Side-chain changes in a minibinder for a YGGT family membrane protein

The target was a YGGT family membrane protein sequence from Prochlorococcus marinus: MTPNLIKILPIIHFSTSFLLGAWSLAFLMRIILTWYPQINLKNGFWLLFYLPTEIFLTITKKIVGPIGGVDITPVIWFGLISLSRELLVGPQGIISQMLLKQAMQG

The starting binder had 94 residues: PYAGIIAHAIAFLAFLLAPKKIRDRIKEFKEELEEDGDDDDDEEDEEALAEFKREAAVEIKLLITEFLTFNLAHDNPGLAPYIYNILHPIFFPP

Predicted starting complex, target first:
């Protein structure tokens, strides 16, 4: 029934924003680790940031090589996720517009 | 109404183009060294290329810092005045 849809859309908006934010934070931490190799990435706490990012970084490293010894692959993914987050849950995002339309029609 | 999204996309595209330009400059410098160098100058050519790459690394680090500052300021407007001061020492320690 329509009341369930009304409840689900705000949850989707918040969940998408949180998940994309956490994912972009993981790539941000990978950028910092690129500059500070003394930090052990396989230590338990850092493993949380390693798992969601390693697959994407490995694939991208095959396509985009480093520049002057600097790995830009985490920066590329951070930018993509940040742009995707704005497109979906930003002020003019798709999910934000759907939520606005639903509220105005109610 | 879509100014924020357009600005974000432009910043991302600008970041993609700048590393390409730096990579092309390194390639051109390497080709110039190979044309001018002979066998007895190979170690000097390797040192010159390594130094050029180190200078390029500083440029790309600055681009990354500016790009991250823009993205974080865009996502967190209340923190925008402080983001650069937080990021700069992390990437460029004294």
């Amino acid at each position: 029934m329509t009341p369930n849809l009304i409840k689900i859309l705000p949850i989707i908006h918040f969940s998408t924003s949180f998940l994309l934010g956490a994912w972009s934070l993981a790539f941000l931490m990978r950028i910092i680790l690129t500059w500070y190799p003394q930090i052990n990435l396989k230590n338990g706490f850092w493993l949380l940031f390693y798992l969601p990012t390693e697959i994407f970084l490995t694939i991208t490293k095959k396509i985009v090589g480093p520049i002057g010894g600097v790995d830009i692959t985490p920066v590329i993914w951070f930018g993509l996720i940040s742009l995707s987050r704005e497109l979906l849950v930003g002020p003019q995002g798709i999910i934000s517009q759907m939520l606005l339309k639903q509220a105005m029609q109610g | 109404p879509y100014a924020g999204i357009i600005a974000h996309a432009i910043a991302f595209l600008a970041f993609l183009l700048a590393p390409k330009k730096i990579r092309d400059r390194i390639k051109e410098f390497k080709e110039e060294l190979e044309e001018d160098g002979d066998d007895d100058d190979d170690e000097e050519d390797e040192e010159a290329l390594a130094e050029f790459k180190r200078e390029a690394a500083v440029e790309i680090k600055l681009l990354i810092t500016e790009f991250l500052t823009f993205n974080l300021a865009h996502d967190n407007p209340g923190l925008a005045p402080y983001i650069y001061n937080i990021l700069h020492p992390i990437f460029f320690p004294p």

The site comprised a largely hydrophobic helical surface, including target Leu28, Ile31, Trp35 and Val75, neighbouring loops, and a polar edge at Ser82, Glu86 and Gln92. The binder met it with three helices. All structures and outcomes were computed, with effects inferred by comparing predicted interfaces, and none was measured. Each design was made from, and compared with, the best so far, termed the parent.

The first design carried Gly4→Ala in the binder's first helix, where glycine grazed target Glu86. It was predicted to bind about as tightly as the parent. Alanine stayed equally peripheral, so its methyl group probably added little. Binder Asn71 lost its hydrogen bond to target Ser82 without evident cost, and the mutation was not kept.

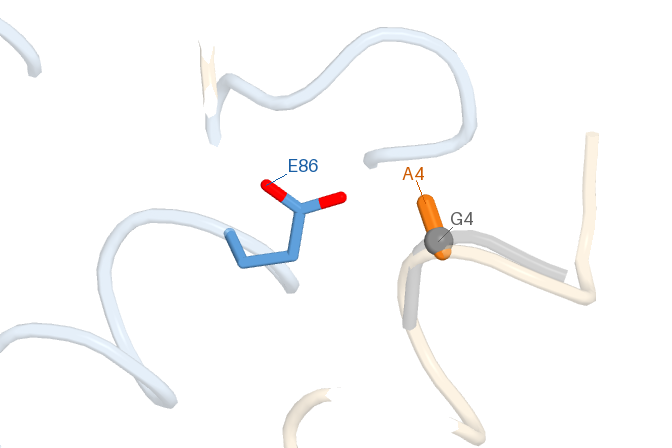
Gly4→Ala beside target Glu86, with the old side chain gray, the new one orange and the target blue. Throughout, dashed lines are the polar contacts of just the one model drawn; the text follows the consensus of the predictions, so the two can differ.

Phe67→Ser altered the second helix, where the ring lay against target Val75 and Gly79. The mutation destabilized the modelled complex and was discarded. No reliable binding arrangement emerged. Glycine leaves room on a helix surface for a large partner, and a small, polar serine presumably could not fill it.

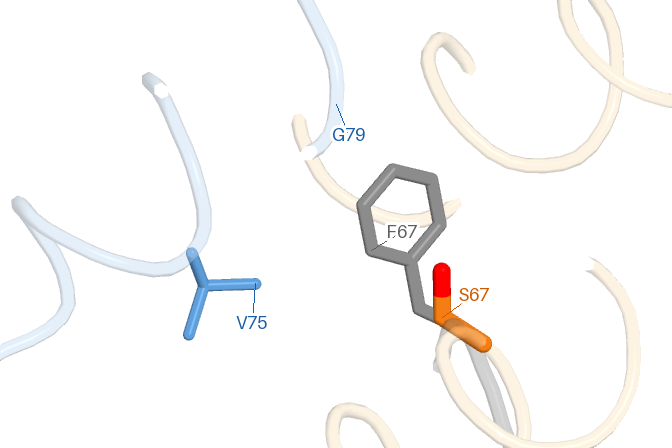
Phe67→Ser with target Val75 and Gly79.

The next design combined Ile5→Tyr, Ile26→Leu and Ile60→Glu. Ile5 contacted target Glu86, Leu87 and Gln92, Ile26 brushed target Ile67 and Gly68, and Ile60 rested on target Val70 and Ile72. Together they seemed, in the prediction, to hurt binding and were dropped. The binder could not be placed with confidence. A carboxylate among hydrophobic residues or crowding by tyrosine could have been responsible, but neither was isolated.

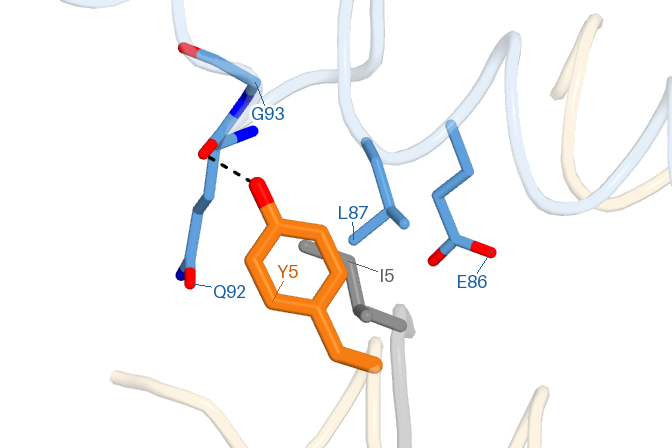
Ile5→Tyr with target Glu86, Leu87, Gln92 and Gly93.

Tyr2→Lys replaced an N-terminal loop residue that leaned on target Gln92. The calculation suggested essentially unchanged binding, and the parent stood. Lysine found no lasting partner, while binder Asn71 and Ile90 lost their contacts with target Ser82 and Ile32, respectively. The tyrosine contact appeared dispensable.

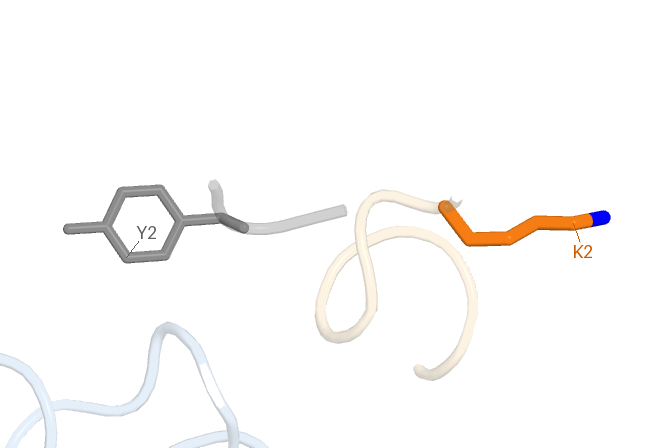
Tyr2→Lys, with the old binder laid onto the new pose.

Pro19→Asp was paired with Leu68→Arg. In the first helix, Pro19 met target Ile67 and Ile72, and in the second, Leu68 sat among target Leu28, Ile31 and Phe78. This variant showed a predicted loss in affinity and was rejected. Its position on the target became uncertain. Both mutations brought charges to hydrophobic patches, where shedding water is costly, and either may have contributed.

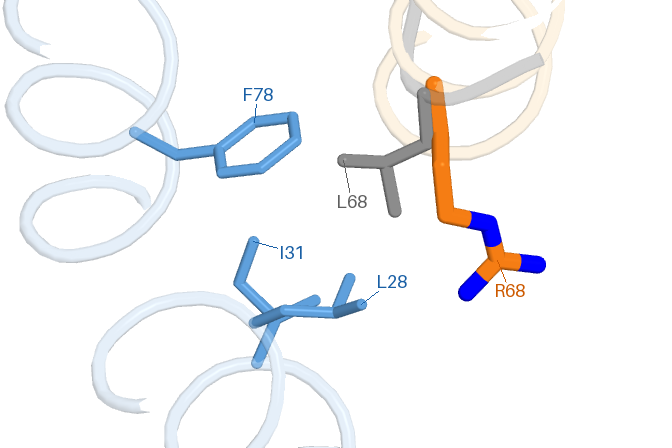
Leu68→Arg with target Leu28, Ile31 and Phe78.

Ile90→Val shortened a third-helix residue that touched target Ile32 and Tyr36 and formed a backbone hydrogen bond to the latter. The binder was expected to hold the target about as tightly as before, so isoleucine remained. Valine gave up packing against Tyr36 but preserved the Ile32 contact and the hydrogen bond, which apparently sufficed.

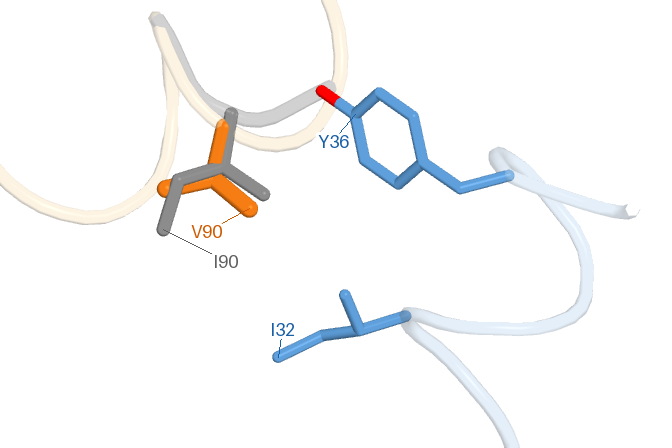
Ile90→Val with target Ile32 and Tyr36.

The adjacent Pro89→Leu changed a residue that only skimmed target Tyr36. It left the modelled complex about as stable and was not adopted. Leucine made no persistent contact, suggesting a position outside the working interface. The bond from binder Asn71 to target Ser82 again disappeared.

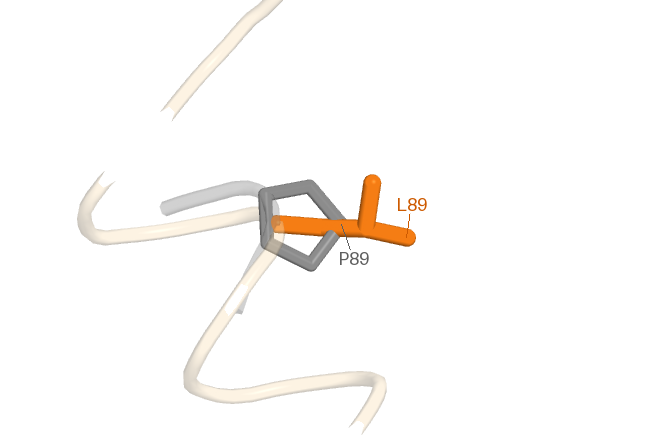
Pro89→Leu, with no target residue close enough to draw.

Pro19→Ala, Ile90→Leu and Phe91→Ala were introduced together. Pro19 lay on target Ile67 and Ile72, Ile90 on target Ile32 and Tyr36, and Phe91 on target Ile31 and Trp35. The combination appeared to help predicted binding and became the parent. Ala19 made only faint contact, Leu90 and Ala91 both met Trp35, and the backbone bond to Tyr36 survived. Binder Leu72 gained target Leu28, whereas binder His8 left target Leu83, and binder Asn71 and His74 lost hydrogen bonds to target Ser82 and Glu86, respectively. Removing the bulky ring may have let the helices settle differently, although no single mutation could be credited.

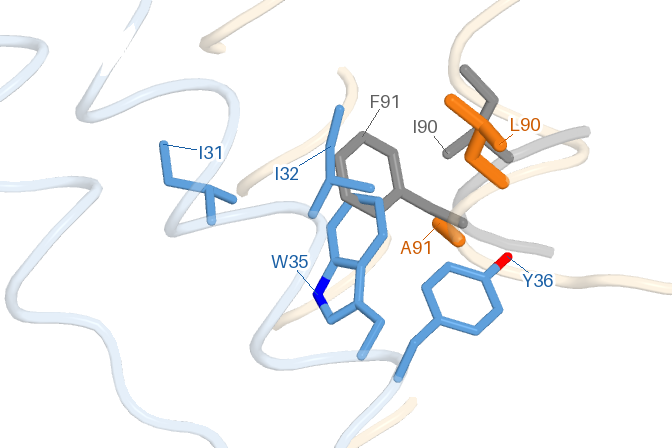
Ile90→Leu and Phe91→Ala with target Ile31, Ile32, Trp35 and Tyr36.

Ala14→Gly affected a first-helix position with no regular target contact. The comparison pointed to unchanged binding, and alanine was retained. Glycine likewise stayed clear of the target, and its weaker preference for helices had no apparent effect.

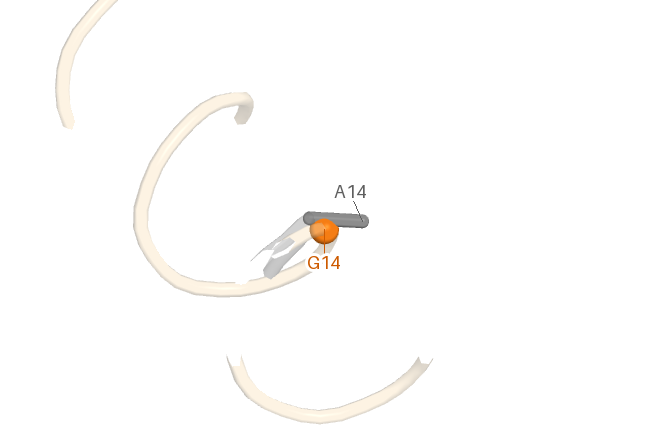
Ala14→Gly, with no target residue within drawing range.

Pro1→Asn changed the first residue, which lightly touched target Gln92. The variant gave a computed gain in affinity and was carried forward. Asn1 formed a hydrogen bond with Gln92 involving the backbone. Removing the proline ring may have freed the terminus to fit this polar edge.

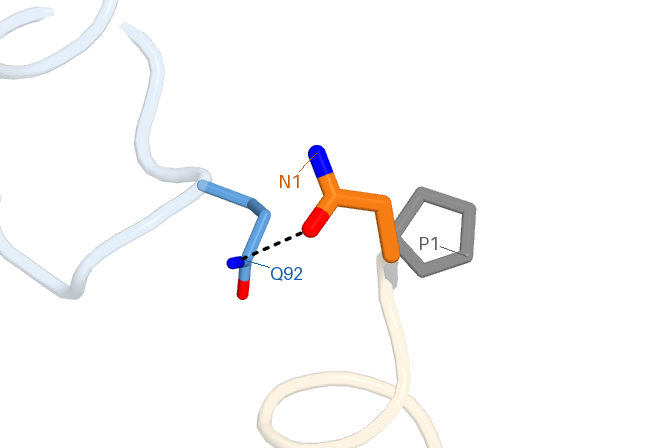
Pro1→Asn with target Gln92.

Lys53→Asp and His74→Pro both fell in the second helix, at residues that just reached target Gly68 and Glu86, respectively. With these mutations, the binder was predicted to bind less tightly, and neither was kept. Asp53 settled against Gly68, but Pro74 had no stable contact and binder His8 lost target Ser82. Proline lacks the amide hydrogen that sustains a helix and may have distorted it, though the aspartate could not be excluded as a cause.

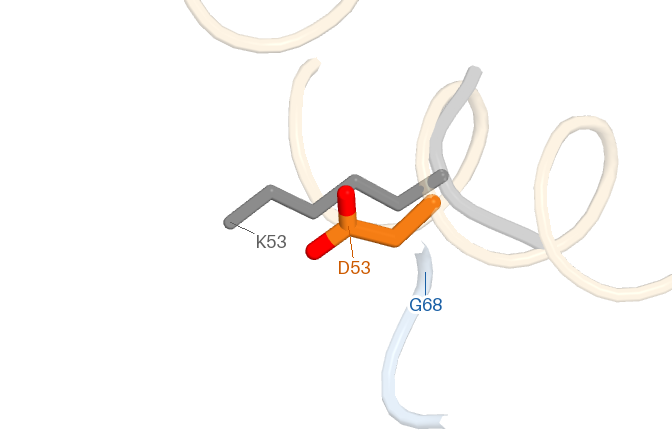
Lys53→Asp with target Gly68.

Another design joined Asn1→Pro, Phe67→Leu and Leu90→Ile. Asn1 had bonded to target Gln92, Phe67 had covered target Val75 and Gly79, and Leu90 had engaged target Trp35 and Tyr36. The set was computed to destabilize the complex and was abandoned. Pro1 lost the hydrogen bond and Leu67 scarcely reached Val75, although Ile90 added target Ile32 and binder Ile64 gained target Trp35. The earlier single mutations made positions 1 and 67 the likelier causes.

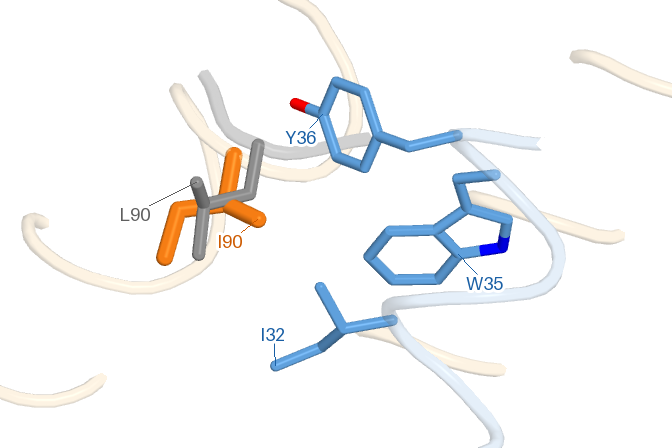
Leu90→Ile with target Ile32, Trp35 and Tyr36.

Glu55→Gly removed a second-helix charge that had no consistent partner on the target. It looked neutral for predicted binding and was not taken forward. Glycine also made no contact, so this side chain probably mattered little for recognition.

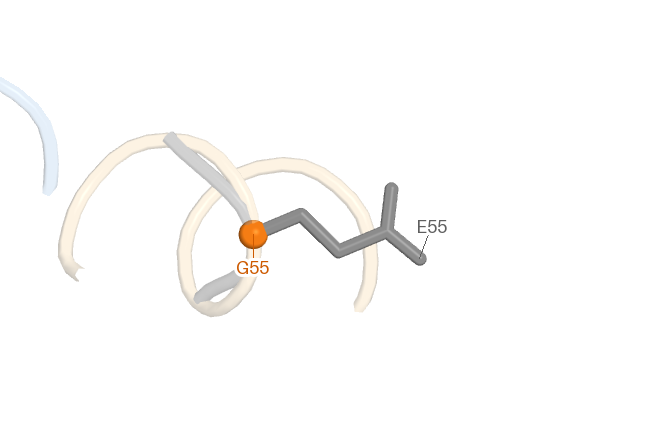
Glu55→Gly, with no target residue near enough to show.

Tyr2→Gly removed the ring that rested against target Gln92. The prediction indicated better binding, and this design became the parent. Gly2 hardly met Gln92, but binder Arg23 gained a hydrogen bond to the backbone of target Gly65, and binder Lys53 closed on target Gly68. Since lysine had brought no benefit here, glycine's small size or flexibility may have allowed a better overall fit.

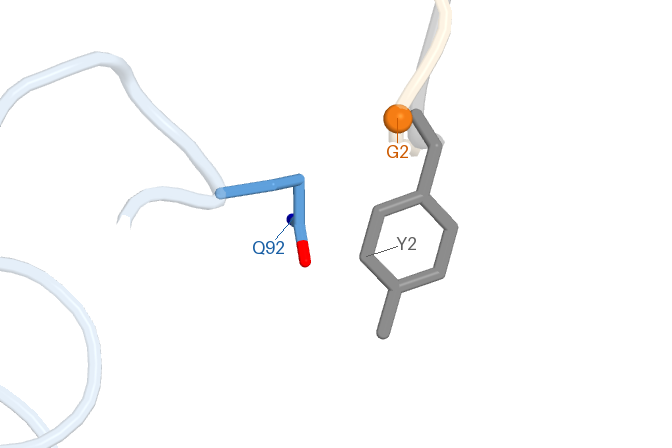
Tyr2→Gly with target Gln92.

Asn1→Ser was combined with Thr65→Val. Asn1 now lay against target Gln92, while Thr65, in the second helix, grazed target Trp35. The variant showed a predicted gain in affinity, and both mutations were kept. Val65 made firmer contact with Trp35, Ser1 merely brushed target Pro91, and the bond from binder Arg23 to target Gly65 vanished. Exchanging a hydroxyl for a methyl beside an indole ring plausibly helped, but was not tested alone.

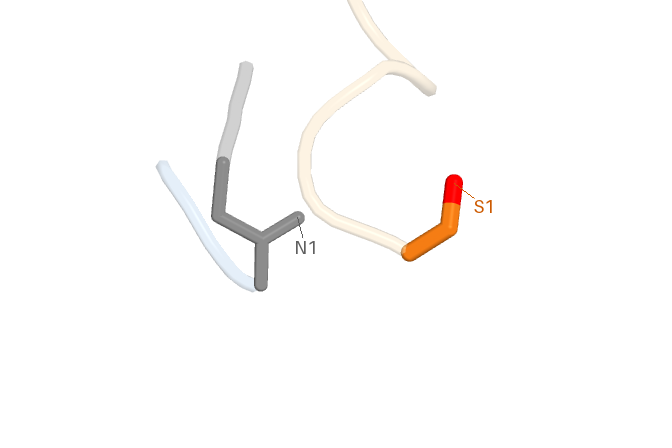
Asn1→Ser, with the old binder overlaid on the new pose.

Ile60→Val trimmed a second-helix residue lying on target Val70 and Ile72. It was expected to bind about as tightly as the parent, which was retained. Valine kept Val70 and traded Ile72 for target Ile67, suggesting that this patch accepted either branched hydrophobic residue.

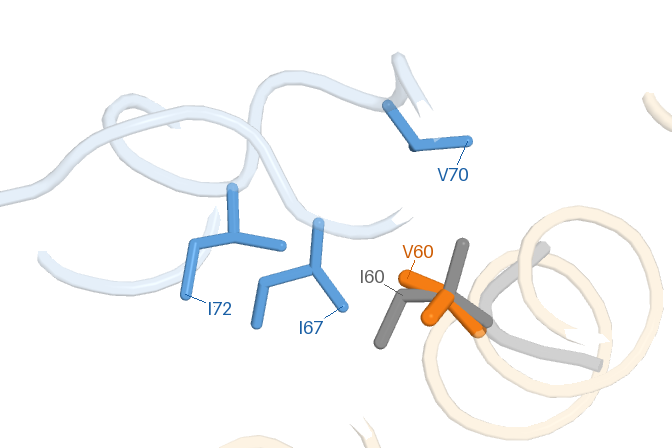
Ile60→Val with target Ile67, Val70 and Ile72.

The best design carried Ser1, Gly2, Ala19, Val65, Leu90 and Ala91, and was predicted to bind far better than the starting binder, with a confidently modelled interface: SGAGIIAHAIAFLAFLLAAKKIRDRIKEFKEELEEDGDDDDDEEDEEALAEFKREAAVEIKLLIVEFLTFNLAHDNPGLAPYIYNILHPLAFPP

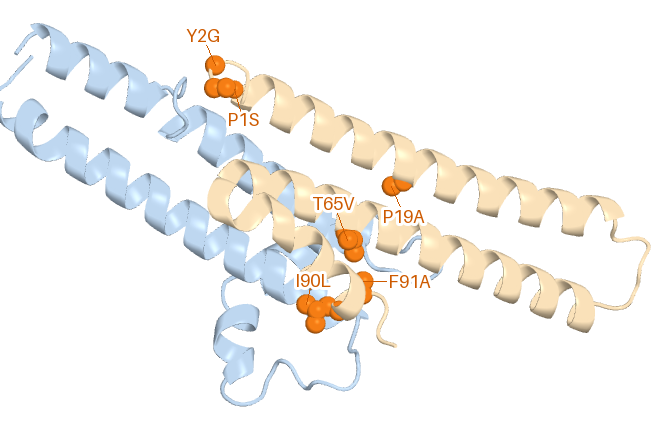
The final complex, with the target pale blue, the binder pale orange and side chains differing from the start as orange spheres.

Overall, the predictions favored a mainly hydrophobic interface. The clearest preference was for a large ring at binder position 67, over target Val75 and Gly79. The best design also placed Leu68 and Leu72 around target Leu28, Ile60 against target Val70, and Val65, Leu90 and Ala91 around target Trp35, with a backbone bond from position 90 to target Tyr36. Binder Ile5 bordered target Leu87, while binder Phe12 and Phe15, never varied, extended the nonpolar surface over target Val75 to Leu80.

At the N-terminus, the predictions favored replacing proline at position 1 with a small polar residue and using glycine at position 2. Hydrogen bonds to target Ser82 and Glu86 appeared expendable, and binder Asp75 ended near the like-charged Glu86, a possible liability left untested. The predictions argued against shrinking Phe67 and, less certainly because the mutations came in groups, against charges at binder positions 19, 60 and 68 or proline at position 74.